User: The target is the PadR N-terminal domain-containing protein from unclassified Theionarchaea: MDKISERMLITIYGLGIKEEKRPSVDRIPPHCSSSGLKAIFSDIPKTTFYRKLNKLEKDKYILIKKKKRLSRYYEIINGQKIVIPSKYSQSREVKLTEKGKEIVSGLLISEFLTNIDVYFGKKRKRILFIDAVEYIRTHYQVEIHTALFHLWHHIWKRNLPIDLRDLGERITKER
The starting binder is a 64-residue minibinder: MSELYKKVLEVFEKFQEFFFFYGFFGDNPKENPEEYEDFEELFPQLEELFEELLEIKKKLKKKK
Where does it sit?

Expert: Its two helices cover a largely helical site, including the target's hydrophobic Phe112, Ile130, Phe149 and Trp152 and basic Lys18, Lys21 and Arg22. All structures and outcomes here are computed, not measured. Each trial modifies the incumbent, the best design so far.

User: How would G23I with L53Y change the interaction?

Expert: It likely wouldn't change the predicted strength, so neither is kept. Replacing glycine, the binder's Ile23 reaches target Trp152 and Trp156, while its Tyr53 hydrogen-bonds to target Asp131. The pose shifts, however, and contacts lost elsewhere may cancel these gains.

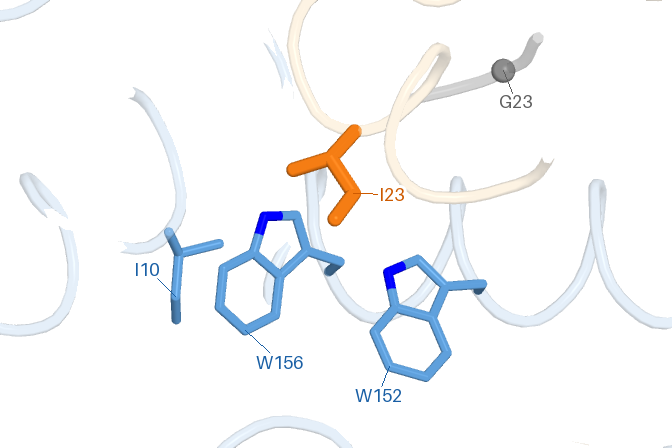
G23I near target Trp152 and Trp156, with the old binder overlaid on the new pose (old side chain gray, new orange, target residues blue). Only one of the repeated predictions is pictured each time, with dashes for its possible hydrogen bonds; the text goes by what most predictions agree on, which may be fewer bonds.

User: Do F12A and E47D help or hurt?

Expert: They help, the predictions say, and both enter the incumbent. The binder's Ala12 still touches target Leu108 and Phe112, giving up Trp152. Its shorter Asp47 trades a salt bridge with target Arg137 for hydrogen bonds to His145, backbone included. Either substitution could be responsible.

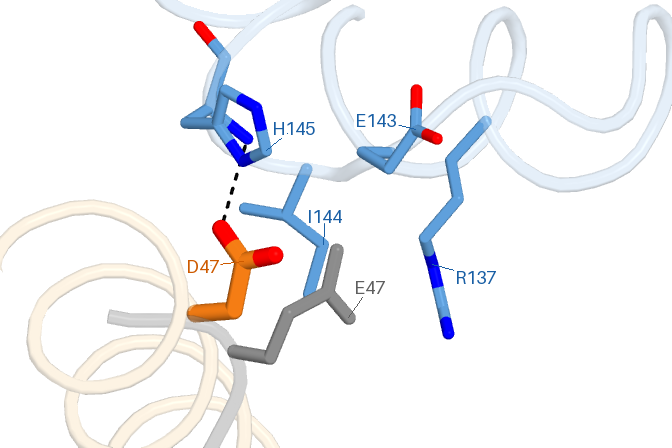
E47D with target Arg137, Ile144 and His145.

User: Do E17Q and L46K reduce affinity?

Expert: Yes, predicted affinity falls sharply, with no reliable pose, and the incumbent stands. The binder's Glu17 pairs with target Lys21, a salt bridge neutral glutamine cannot form. Its Leu46 lies against target His145 and Leu148, where lysine might bury a charge.

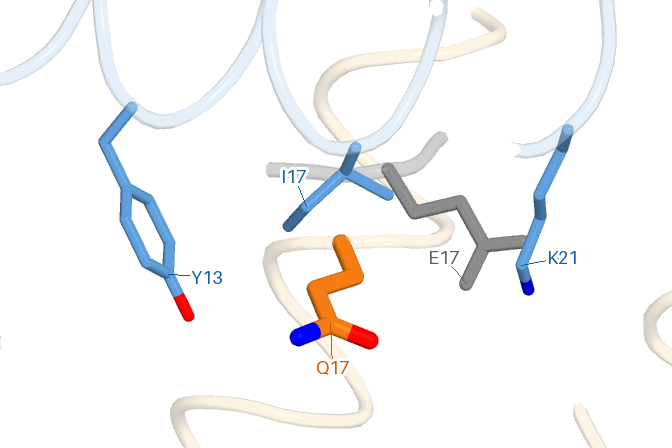
E17Q overlaid on the earlier pose, near target Ile17 and Lys21.

User: Is the L4W, E13L, F15V, L46Y variant predicted to bind more strongly?

Expert: No, far more weakly, and it is dropped without a credible placement. In the incumbent, Phe15 spans target Phe112, Leu148, Phe149 and Trp152, probably too much for valine to cover. Leucine also cannot keep binder Glu13's hydrogen bond to target Tyr13, and both replaced leucines become bulkier.

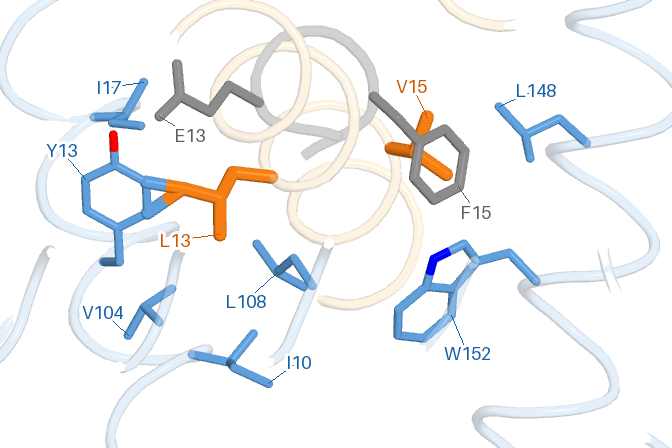
F15V and E13L among target Tyr13, Leu148 and Trp152.

User: Would Y5L, V11I, F24N and D27Q make a stronger or weaker candidate?

Expert: Much weaker in the model, which finds no dependable pose; none is kept. The binder loses rings that rest on target Ile109 and Leu113 (Tyr5) and on Trp156 and Lys157 (Phe24), possibly thinning the packing. Its Val11 touches target Phe112, while its Asp27 has no stable partner.

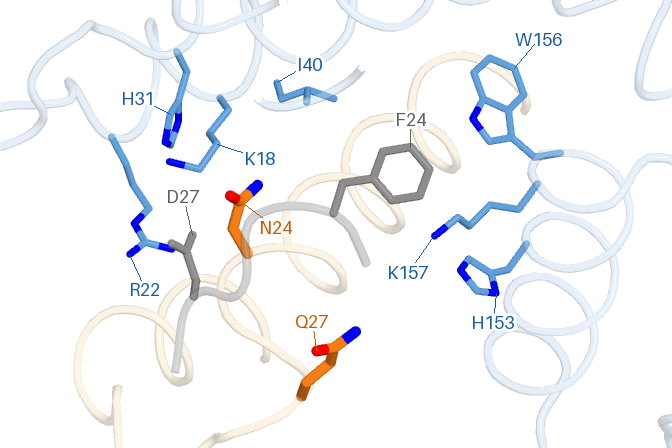
F24N and D27Q overlaid on the earlier pose, near target Arg22, Trp156 and Lys157.

User: How would V11A with F50S change the interaction?

Expert: They would greatly weaken predicted binding, leaving the pose uncertain, so both are discarded. The binder's Phe50 covers target Ile130, Val133 and Ile144, a greasy patch that small, polar serine probably leaves unfilled. Alanine likewise offers target Phe112 less than valine does.

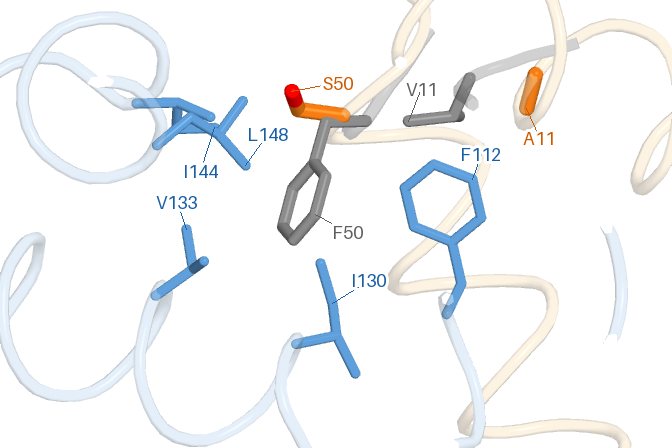
F50S and V11A with target Phe112, Ile130, Val133 and Ile144.

User: Do F20W and L54M help or hurt?

Expert: They help in the model, and both carry forward. The binder's Phe20 touches target Thr11 and Gly14; tryptophan adds Leu15, Lys18 and Ile40, perhaps because the glycine leaves room for a larger ring. Its flexible Met54 keeps target Glu134 and adds Ile130. Both extend the packing, so credit is unresolved.

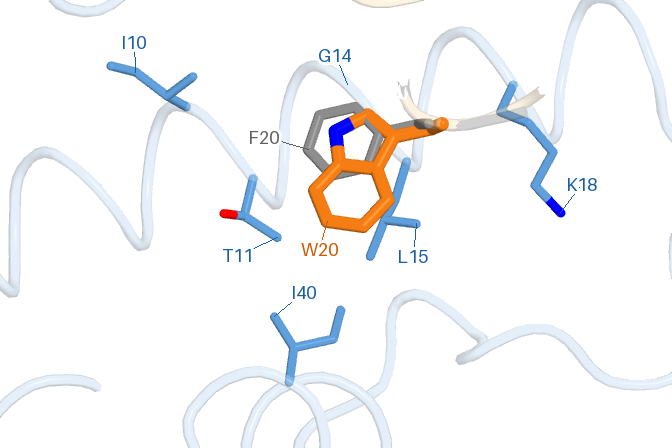
F20W among target Thr11, Gly14, Leu15, Lys18 and Ile40.

User: Do F19T and N32E reduce affinity?

Expert: Yes, computed affinity drops steeply and no convincing pose emerges, so the incumbent stays. Its Phe19 nests among target Phe149, Trp152 and His153, rings that threonine probably cannot span. Changing the binder's loop residue Asn32 also risks a hydrogen bond to target Arg27.

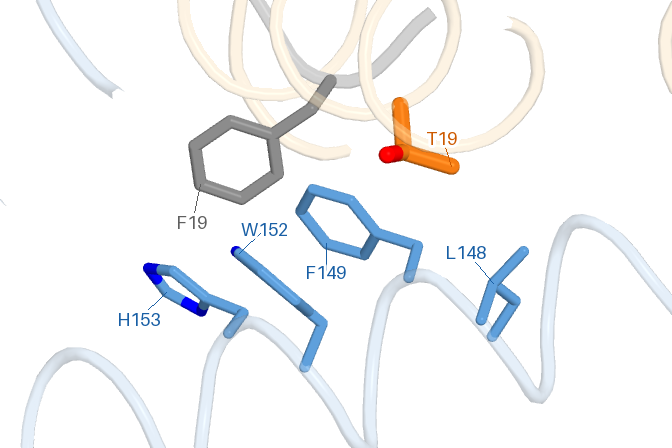
F19T overlaid on the earlier pose, near target Phe149, Trp152 and His153.

User: Is the L53W, M54N variant predicted to bind more strongly?

Expert: No, much more weakly, with its placement in doubt, and it is set aside. The binder's Leu53 and Met54 both touch target Ile130. Tryptophan may crowd that spot, while short, polar asparagine may leave it uncovered.

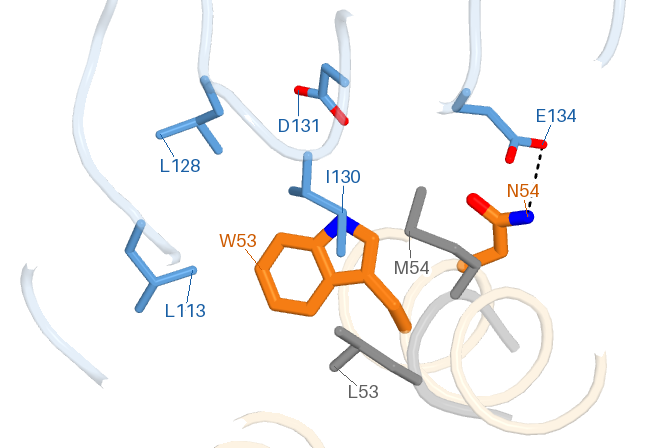
L53W and M54N near target Ile130, Asp131 and Glu134.

User: Would L4F, F18Y, Y22K and E51N make a stronger or weaker candidate?

Expert: Stronger, the model suggests, and all four join the incumbent. The binder's Phe4 stays on target Leu113, its Tyr18 on His145 and Phe149, and its Lys22 on Phe149. Its Asn51 gives up a salt bridge to target Arg137. These contacts don't explain the gain, though elsewhere binder Phe24 picks up target Leu15 and His31.

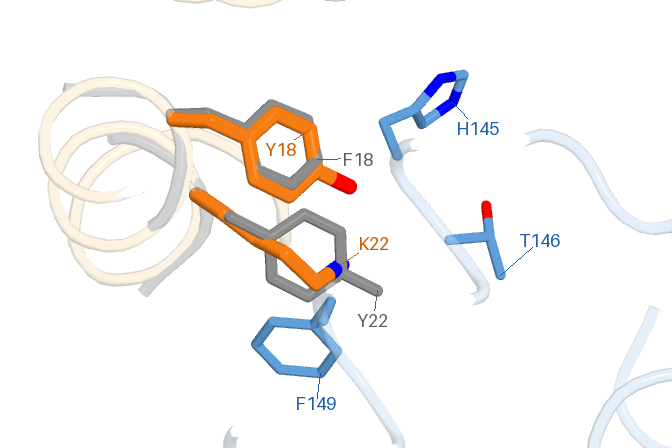
F18Y and Y22K beside target His145 and Phe149.

User: How would V8Q, W20T, E34A and D47L change the interaction?

Expert: They would severely weaken predicted binding, with no trustworthy pose, and none survives. Glutamine brings polarity to binder Val8's site on target Ile109, Phe112 and Leu113. Threonine removes binder Trp20's broad ring, and leucine lacks its Asp47's hydrogen-bonding carboxylate. Any could matter; binder Glu34 only grazes target Arg22.

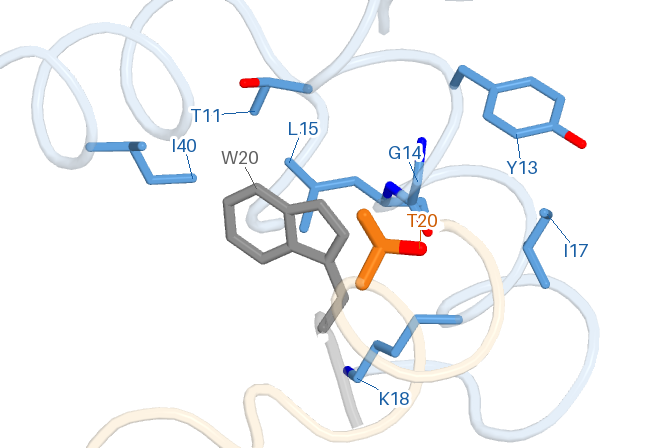
W20T overlaid on the earlier pose, near target Thr11, Gly14, Leu15 and Ile40.

User: Do Q16L and E35D help or hurt?

Expert: They hurt, by prediction, so neither stays. The binder's Leu16 adds target Ile10 to its contacts with Tyr13 and Leu108, but its shorter Asp35 loses hold of target Arg22. Binder Phe21 and Phe24 also shed contacts, which may outweigh the addition.

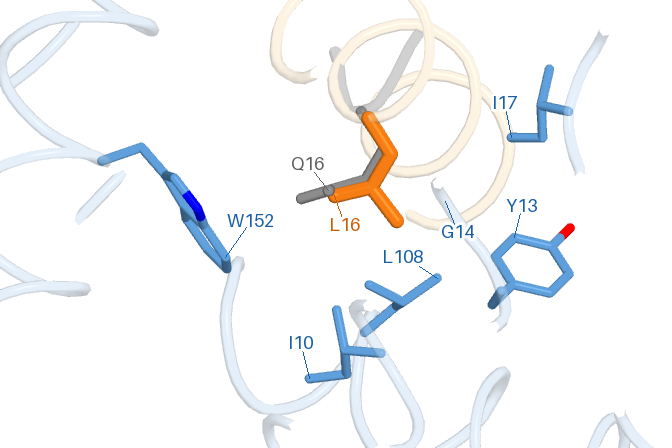
Q16L near target Ile10, Tyr13 and Leu108.

User: Do F15V, E17D, F19Q and F21Y reduce affinity?

Expert: Yes, modelled affinity declines greatly, and all are rejected. Within the target's aromatic cluster, binder Val15 retains only Leu148 and binder Gln19 only Phe149. The shorter Asp17 loses the salt bridge to target Lys21. The binder's Tyr21 gains hydrogen bonds to target Lys18 and Arg22, apparently too little compensation.

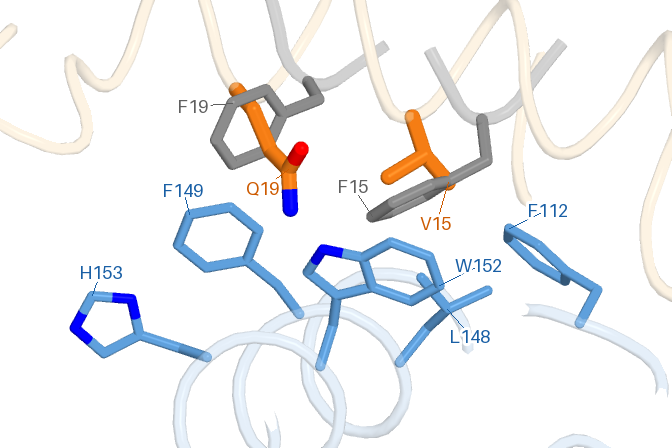
F15V and F19Q among target Phe112, Leu148, Phe149, Trp152 and His153.

User: Is the E13K, F21W variant predicted to bind more strongly?

Expert: No, it appears comparable, and the incumbent remains. The binder's Lys13 touches target Tyr13 as glutamate does, suggesting charge matters little there. Its Trp21 keeps target Lys21 and Arg22 while losing Lys18.

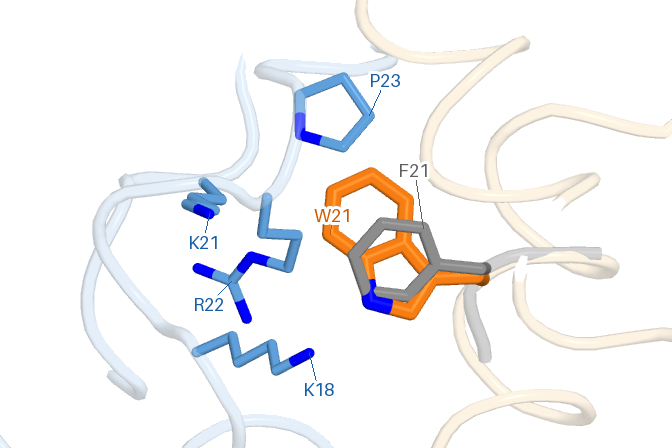
F21W beside target Lys18, Lys21 and Arg22.

User: Would V8A, A12L, E35I and K57M make a stronger or weaker candidate?

Expert: Far weaker, as computed, and they are abandoned with the pose unresolved. Shrinking binder Val8 and enlarging its Ala12 may spoil the fit around target Phe112. Methionine cannot keep binder Lys57's salt bridge to target Asp131, and isoleucine removes an acid beside target Arg22.

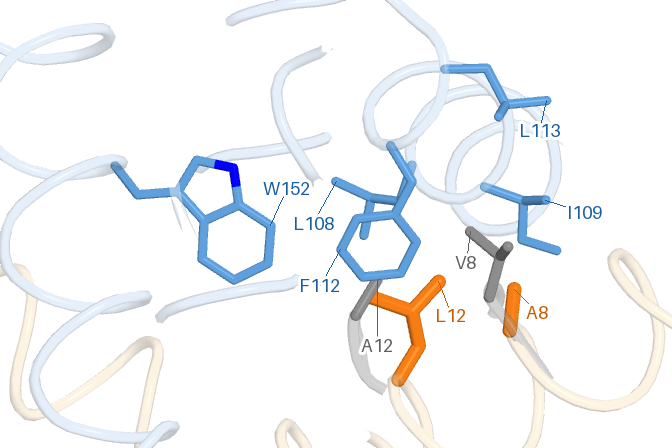
A12L and V8A near target Leu108, Ile109 and Phe112.

User: How would A12W with F25K change the interaction?

Expert: They would weaken predicted binding greatly, so neither is adopted. The binder's Trp12 adds target Ile10, Tyr13 and Trp152, but its Val8, Phe15 and Gln16 each lose a contact, possibly through crowding. Its Lys25 forfeits phenylalanine's packing on target Lys18 and Arg22, whose like charges may repel it.

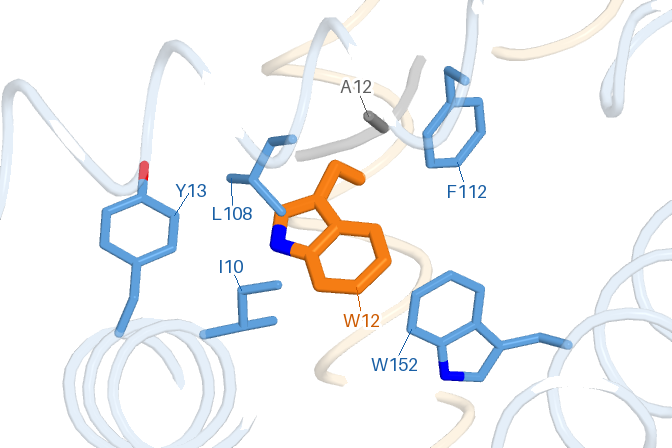
A12W among target Ile10, Tyr13, Leu108, Phe112 and Trp152.

User: Which design is best, and what does this target want?

Expert: The best carries L4F, F12A, F18Y, F20W, Y22K, E47D, E51N and L54M, and is predicted to bind far better than the start: MSEFYKKVLEVAEKFQEYFWFKGFFGDNPKENPEEYEDFEELFPQLDELFNELMEIKKKLKKKK

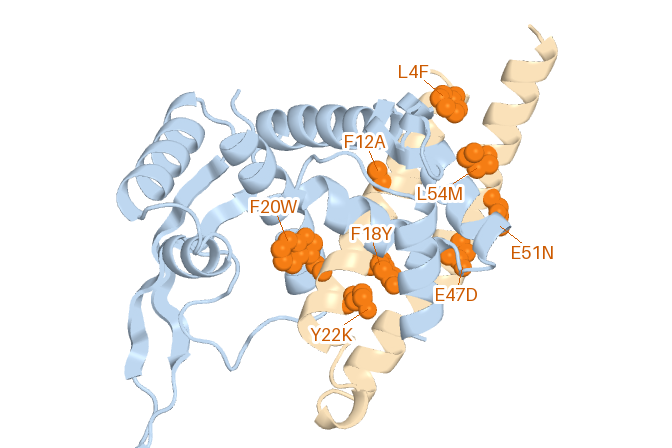
The final complex, target pale blue and binder pale orange, with side chains that differ from the start as orange spheres.

Expert: Because substitutions come in groups, preferences at single positions are inferences. On the binder's first helix, the predictions favor Phe15 and Phe19 against the target's Phe149 and Trp152, Trp20 over its Gly14, and rings at 21, 24 and 25 near its Lys18 and Arg22. Hydrophobic Val8 and small Ala12 suit target Phe112.

On the second helix, they favor Phe50, Leu53 and Met54 around target Ile130, and Leu46 against Leu148. The favored polar pairs are binder Glu17 with target Lys21, binder Asp47 with target His145, and binder Lys57 with target Asp131.

They disfavor small or polar replacements for the central aromatics, bulk at binder position 12, and lysine at 25 or 46, even when accompanying substitutions add contacts.